Researcher: The surface this minibinder covers on a bacterial homolog of the transcriptional repressor SmtB spans neighbouring helices, the loop between them and adjacent strands.

The target sequence: MSDCQRPNRPESLPPEHIPRVEELQTVSVLFKQLSDASRLRIFWLLCHCEACGTELAGIVEMTPPAVAHHLRLLRSSHLLVSRREGKEVYYRAADTAQSQALHHMIEEMVEISCPRDGRR

The starting binder, 69 residues long: QRPLSLSEFGKELTKEMKKLGSIDKAFELMIKRQRKVVSEETLEKYKKAYKLMRPVYDYLEKRHKEKNQ

Folding the sequences together gives this model.
């Protein structure tokens, strides 16, 4: 299905649904979130639990401001959602198609690179 | 009970741990519920992730107990 904004100029729609550079820019921004190992690790943890910034700082052994920086970037890319519980803000991975696809990709890449079952 | 994705299972597990006060009890309960609606392959994925995440879940459990003295 052509879910992209449809232009009136046929030469701007490559054949066989090859995405244009502009359409891939959103995807590129999401991958930039994954280019920092600390941010990737925080995102991955939040795909498997819900935690506040103080708890995350303890888990990943980073300062609270450094964790807050990564949480802000991940949230601005809509990869996380948050809720307030008492005096704390808790984060978790969003239940969106993008977050789930990235989580699945990370799980597969970790399994290939660092197999736990002795796979090589 | 509906089938949970791996991510949904982990997030629900931390909520159940807060209700039950024990990550072990929460995990046992959720595996029992999911066994009825998911494949054995999916159950093994839950168990594998649980083992990998266990130190994180233990930390969160300890933090929860400290807050609720």
């Amino acid at each position: 299905m052509s879910d992209c904004q449809r232009p009136n100029r046929p030469e701007s729609l490559p054949p066989e649904h090859i995405p244009r550079v502009e359409e891939l820019q959103t995807v590129s921004v999401l991958f930039k979130q994954l280019s920092d190992a600390s941010r990737l690790r925080i995102f991955w943890l939040l795909c498997h639990c819900e935690a506040c910034g103080t708890e995350l700082a303890g888990i990943v052994e980073m300062t609270p401001p450094a964790v807050a920086h990564h949480l802000r970037l991940l949230r601005s890319s809509h990869l996380l959602v948050s809720r307030r519980e008492g005096k704390e803000v808790y984060y978790r991975a969003a239940d969106t198609a993008q977050s789930q696809a990235l989580h699945h990709m990370i799980e597969e890449m970790v399994e290939i690179s660092c197999p736990r079952d002795g796979r090589r | 009970q509906r089938p949970l994705s791996l991510s949904e299972f982990g997030k629900e597990l931390t909520k159940e741990m807060k209700k039950l006060g024990s990550i072990d009890k929460a995990f046992e309960l959720m595996i029992k519920r999911q066994r009825k609606v998911v494949s054995e392959e999916t159950l093994e994925k839950y168990k594998k992730a649980y083992k990998l995440m266990r130190p994180v879940y233990d930390y969160l459990e300890k933090r929860h107990k400290e807050k609720n003295q």

How do they fit together?

Modeller: Every structure and binding outcome here is a computed prediction, with no experimental measurement behind it. Binder helix 1 runs past target C47, C49, R92 and D95. Binder helix 3 covers target W44, L45, H48, C49, E55 and I59. The starting binder is our working design until a variant surpasses it.

Researcher: Binder S7, in helix 1, hydrogen-bonds to the backbone of target C47. Does S7L improve, impair or maintain binding?

Modeller: It likely maintains predicted binding, so the working design keeps serine. Leucine rests against target C47, S99, Q100 and H103, and binder L6 reaches target H103. This packing may offset the lost hydrogen bond and the contacts lost at binder K11 and T14.

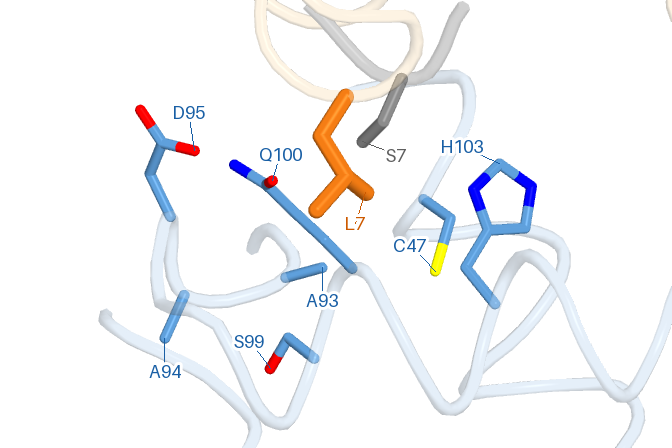
S7L, with the old side chain gray, the new one orange, and target residues including C47, Q100 and H103 blue. These views use one predicted model apiece and draw its polar contacts as dashes; the text goes by what most predictions agree on, which may be fewer bonds.

Researcher: Binder K11 touches target R92, hydrogen-bonds to the A93 backbone and forms a salt bridge with D95. Binder Q34, in helix 2, has no steady target contact. Does K11R/Q34L make the association less stable?

Modeller: No, modelled stability is about the same, and neither replacement is kept. Arginine retains the contacts with target R92 and D95, though the A93 bond goes, as does the contact of binder T14 with target C49. Binder L34 stays off the target. Preserving the salt bridge may be enough.

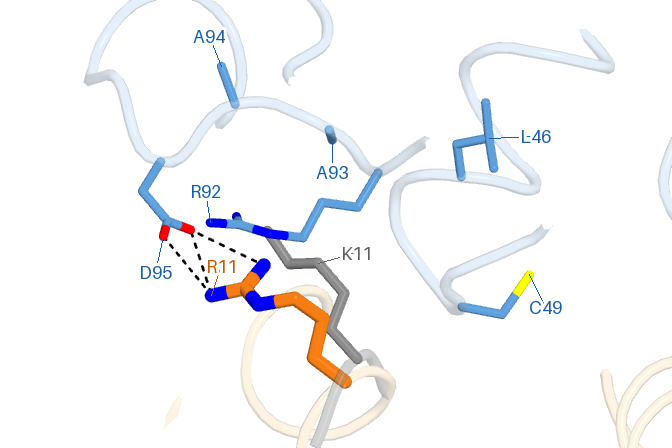
K11R beside target R92, A93 and D95.

Researcher: Binder G10, in helix 1, only grazes target H48 and C49. Is binding diminished in the G10Y variant?

Modeller: Yes, predicted binding is greatly diminished, and the binder has no reliable placement. Glycine probably lets the helix approach the target so closely that a ring cannot fit.

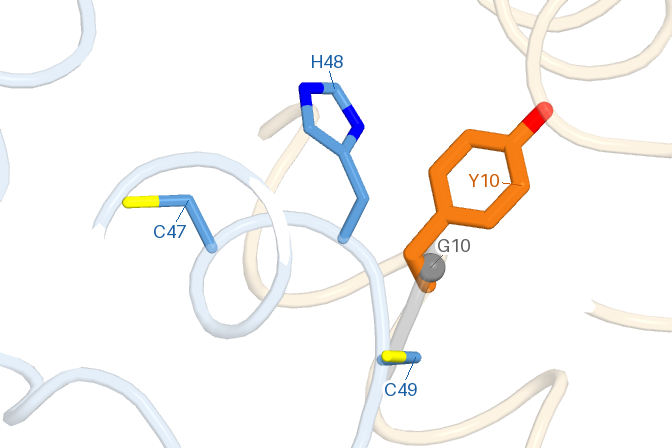
G10Y laid onto the working design's pose, near target C47, H48 and C49.

Researcher: G10L/V56M changes that glycine along with binder V56, which lies against target I59 from helix 3. Is it tolerated without loss of affinity?

Modeller: No, much of the predicted affinity is lost, and the arrangement becomes uncertain. Both side chains grow, so crowding is plausible, but neither can be blamed alone.

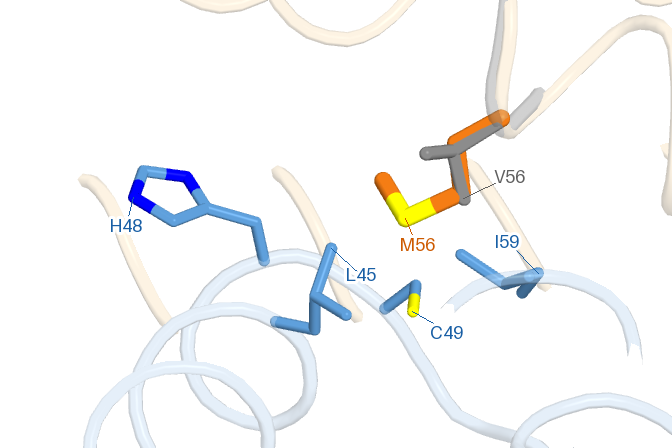
V56M overlaid on the working design's pose, with target L45, C49 and I59.

Researcher: K11L/Y57T replaces the lysine paired with target D95, and binder Y57 in helix 3, which hydrogen-bonds to the target H48 backbone. Does it enhance binding?

Modeller: No, it sharply reduces computed binding, leaving no dependable contacts to describe. Leucine cannot form a salt bridge, and threonine lacks tyrosine's reach. Either loss could matter.

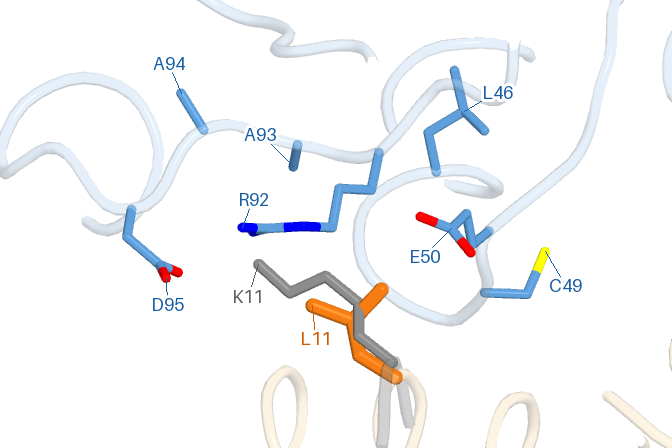
K11L near target R92, A93 and D95.

Researcher: Binder M53, in helix 3, nestles among target W44, L45, H48 and C49. Is the binder improved by M53V?

Modeller: It appears not; predicted binding worsens greatly, and no clear binding arrangement emerges. Short, branched valine probably cannot fill the space that flexible methionine reaches.

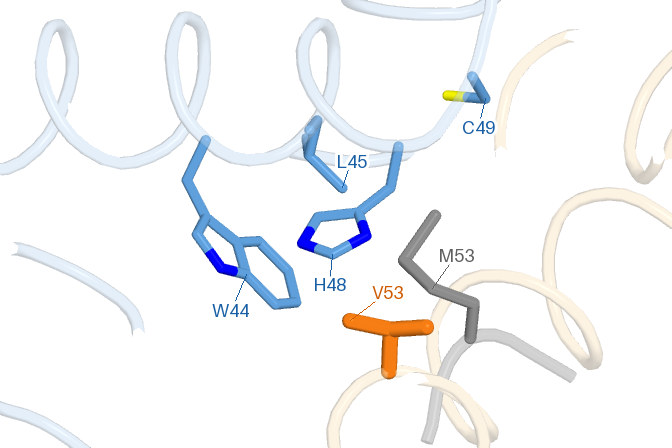
M53V with target W44, L45, H48 and C49.

Researcher: In binder helix 3, K48 just brushes target R116, while V56 meets target I59. What is your estimate for K48E/V56K?

Modeller: It likely impairs binding severely in the prediction, with the binder's position unresolved. Putting a charge against nonpolar I59 may be costly, although K48E could contribute.

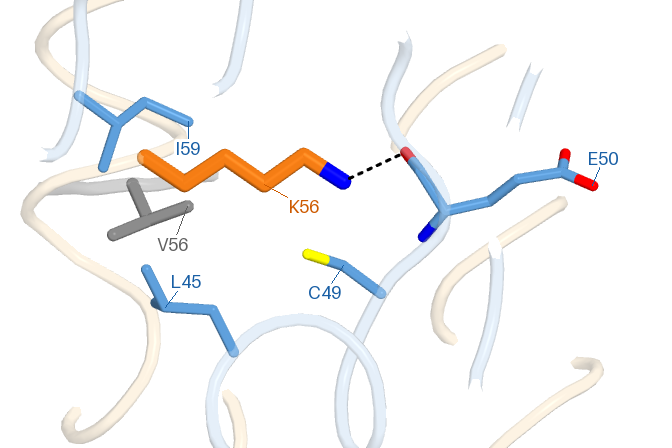
V56K near target L45, E50 and I59.

Researcher: G10A/Y57F alters the binder glycine beside target H48 and C49, and the tyrosine bonded to the H48 backbone. Does association become less stable?

Modeller: Yes, it is modelled as less stable, without a trustworthy geometry. Alanine adds a methyl group where room may be scarce, and phenylalanine lacks the hydrogen-bonding hydroxyl. Their effects cannot be separated here.

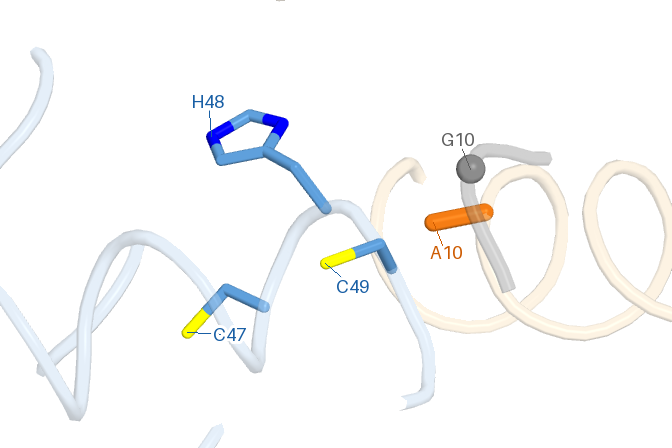
G10A beside target C47, H48 and C49.

Researcher: Return to binder S7 and its bond to the target C47 backbone. Is binding diminished with S7W?

Modeller: Yes, expected binding is diminished, and where the binder sits is unclear. Leucine gives up the same bond without a net cost, so tryptophan's bulk or shape may be the difficulty.

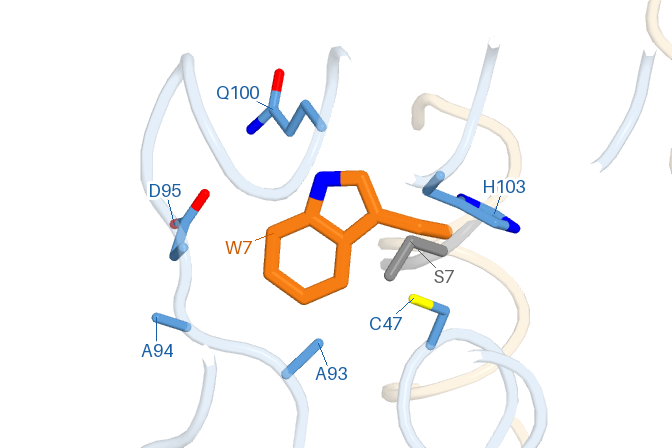
S7W near target C47, Q100 and H103.

Researcher: Neither binder K15 in helix 1 nor A49 in helix 3 steadily touches the target. Is K15R/A49V tolerated without loss of affinity?

Modeller: Yes, and predicted affinity even improves, making this the working design. Binder R15 forms a salt bridge with target E50, despite the positive target residues R83 and R92 nearby. Binder V49 settles against target H48, while binder L6 loses its packing there. Either new contact, or both, could explain the gain.

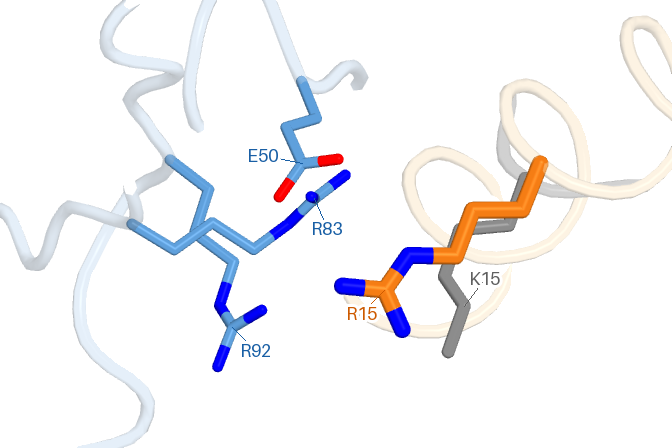
K15R with target E50, R83 and R92.

Researcher: Does M53I, at the binder methionine touching target W44, L45, H48 and C49, enhance binding?

Modeller: No, it greatly reduces modelled binding and yields no convincing complex. Isoleucine is hydrophobic and similar in size to methionine, but like valine it branches next to the backbone. Together, the variants suggest that reach and shape matter here.

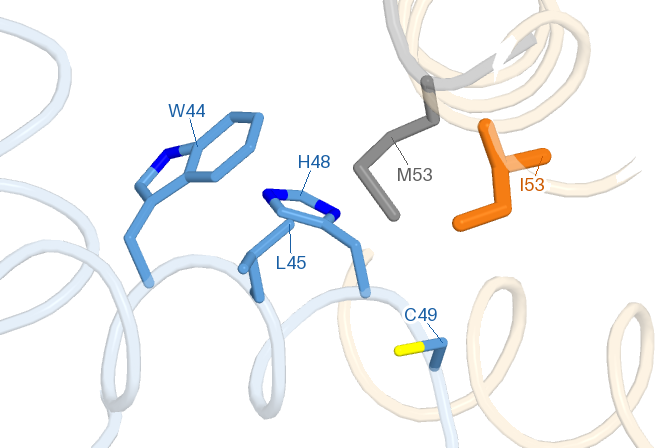
M53I superimposed on the working design's pose, among target W44, L45, H48 and C49.

Researcher: Is the binder improved by Y57Q, which replaces only the tyrosine bonded to the target H48 backbone?

Modeller: It appears not; computed binding is far worse, and the docking is uncertain. Glutamine can donate hydrogen bonds, but probably cannot stand in for a rigid ring holding a hydroxyl in place.

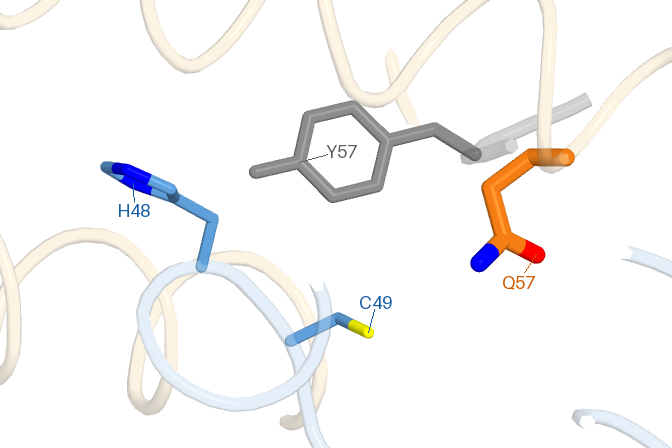
Y57Q laid onto the working design's pose, beside target H48 and C49.

Researcher: Would S7V, at the binder serine bonded to target C47, improve, impair or maintain binding?

Modeller: It likely impairs predicted binding. Valine touches target C47 and H103, but serine's bond disappears, as does the one from binder K11 to target A93. Leucine loses these too, but its broader packing may compensate better.

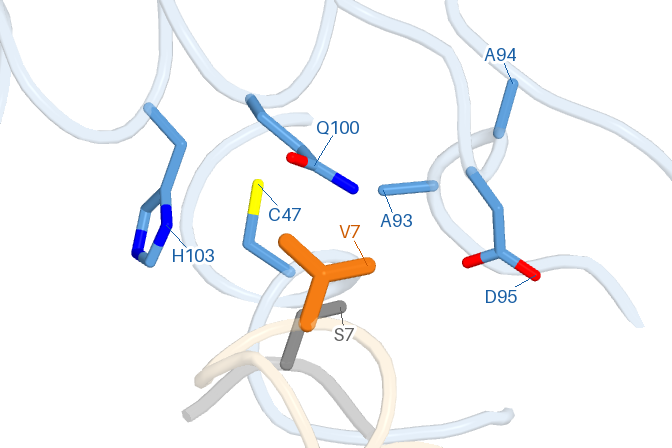
S7V near target C47, A93 and H103.

Researcher: Binder V56 leans on target I59. Does V56F make the association less stable?

Modeller: Yes, far less stable in the prediction, with no well-defined placement. The site probably suits a compact nonpolar side chain and lacks room for an aromatic ring.

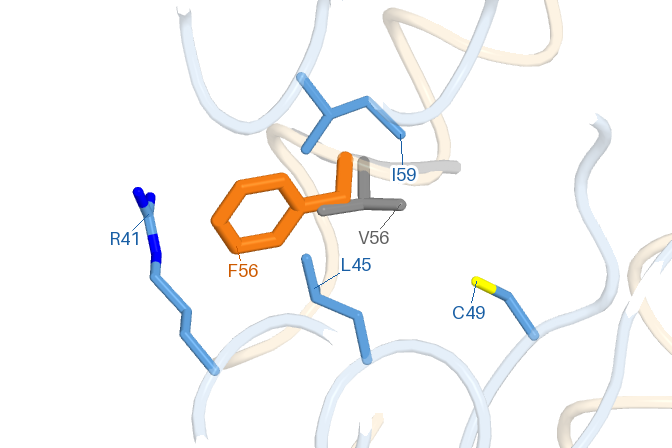
V56F with target R41, L45, C49 and I59.

Researcher: Binder L6, in helix 1, now only skims target H48. Is binding diminished in the L6E variant?

Modeller: No; predicted binding is greatly enhanced, and L6E joins the working design. The glutamate sits near target E107, a like charge, which does not explain the gain. Farther along the helix, binder E12 and K18 gain salt bridges with target R92 and E55 respectively, and binder R15 meets target R83. Helix 1 may be seated better overall.

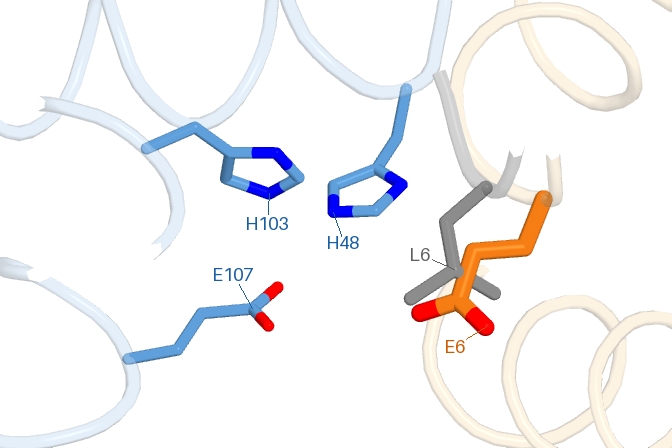
L6E near target H48, H103 and E107.

Researcher: S7W/K18V replaces the binder serine bonded to target C47 and the helix 1 lysine now paired with target E55. Is it tolerated without loss of affinity?

Modeller: No, computed affinity falls steeply. Tryptophan lies against target Q100, H103 and H104, while valine makes no lasting target contact. Both the backbone bond and the salt bridge are gone. S7W alone is unfavorable in the starting design, and losing the charge pair may add to that cost.

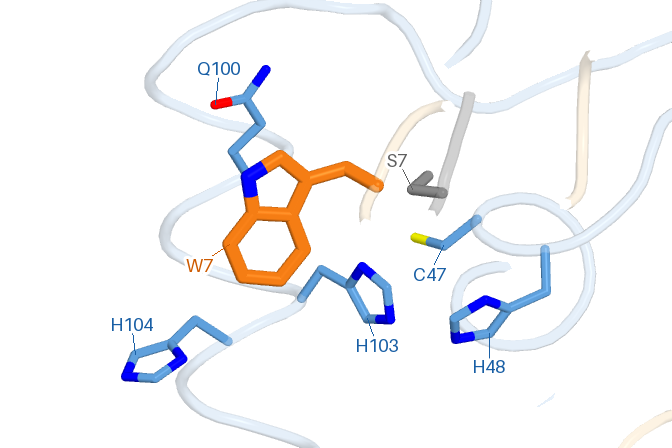
S7W beside target Q100, H103 and H104.

Researcher: Does K18R, at that same binder lysine paired with target E55, enhance binding?

Modeller: Yes, it enhances modelled binding and is carried forward. Arginine keeps the bridge to target E55, adds a salt bridge and a backbone hydrogen bond with E50, and rests on Y90, though positive R83 is close. Binder K67 also gains a bridge to target E55. Arginine's broad charged group probably helps by engaging several partners at once.

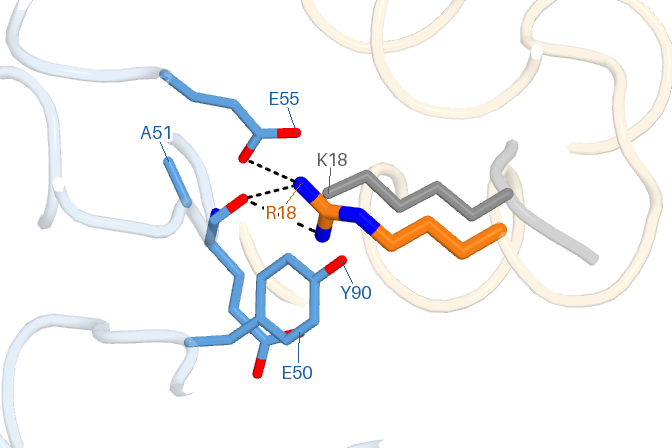
K18R with target E50, A51, E55 and Y90.

Researcher: Binder L60, in helix 3, sits against target C49 and E55. Is the binder improved by L60K?

Modeller: It appears not; predicted binding worsens drastically, and the interface cannot be placed reliably. Although target E55 is acidic, this position probably needs nonpolar packing, and partly burying a charge would be costly.

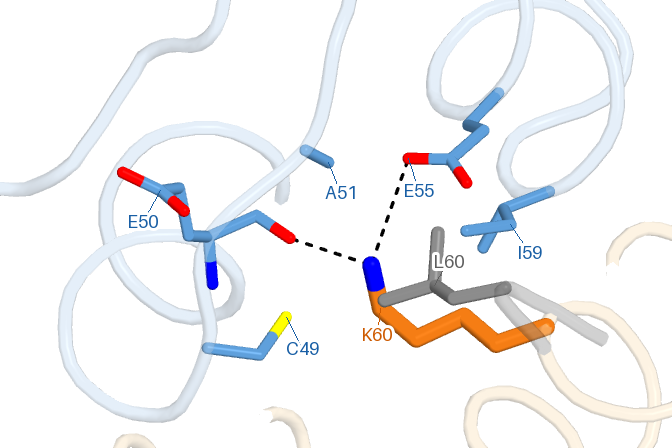
L60K near target C49, E55 and I59.

Researcher: Which design comes out best overall?

Modeller: The one carrying L6E/K15R/K18R/A49V. It is predicted to bind far better than the start, with a confidently modelled interface.

Its sequence: QRPLSESEFGKELTREMRKLGSIDKAFELMIKRQRKVVSEETLEKYKKVYKLMRPVYDYLEKRHKEKNQ

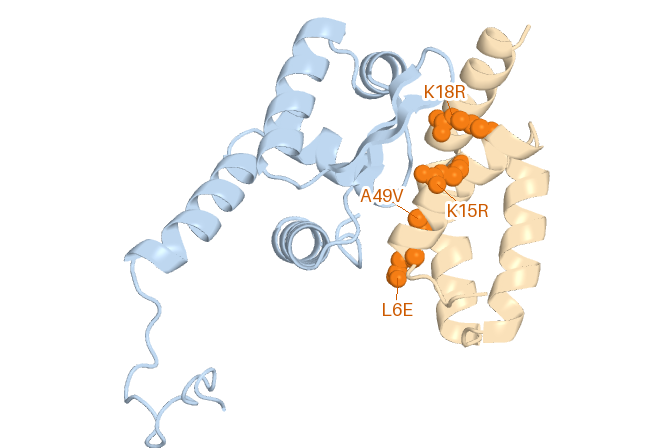
The whole final complex, with the target pale blue, the binder pale orange and the side chains that differ from the start as orange spheres.

Researcher: What does this target want from a binder?

Modeller: On binder helix 3, the predictions favor closely fitted side chains: flexible M53 against target W44 and H48, compact V56 against I59, nonpolar L60 against C49 and E55, and Y57 bonded to the H48 backbone. They disfavor valine or isoleucine at 53, a ring at 56, glutamine at 57 and lysine at 60.

On binder helix 1, they favor keeping glycine at 10 and avoiding bulk there. Position 7 accepts serine or leucine better than valine or tryptophan. Glutamate is preferred to leucine at 6, perhaps indirectly.

Around that core, they favor a positive side chain at binder 11 for target D95, and arginine at binder 18 for target E50 and E55. Binder R15 and V49, which finally lie against target R83 and H48 respectively, are favored as a pair, with their separate contributions unknown.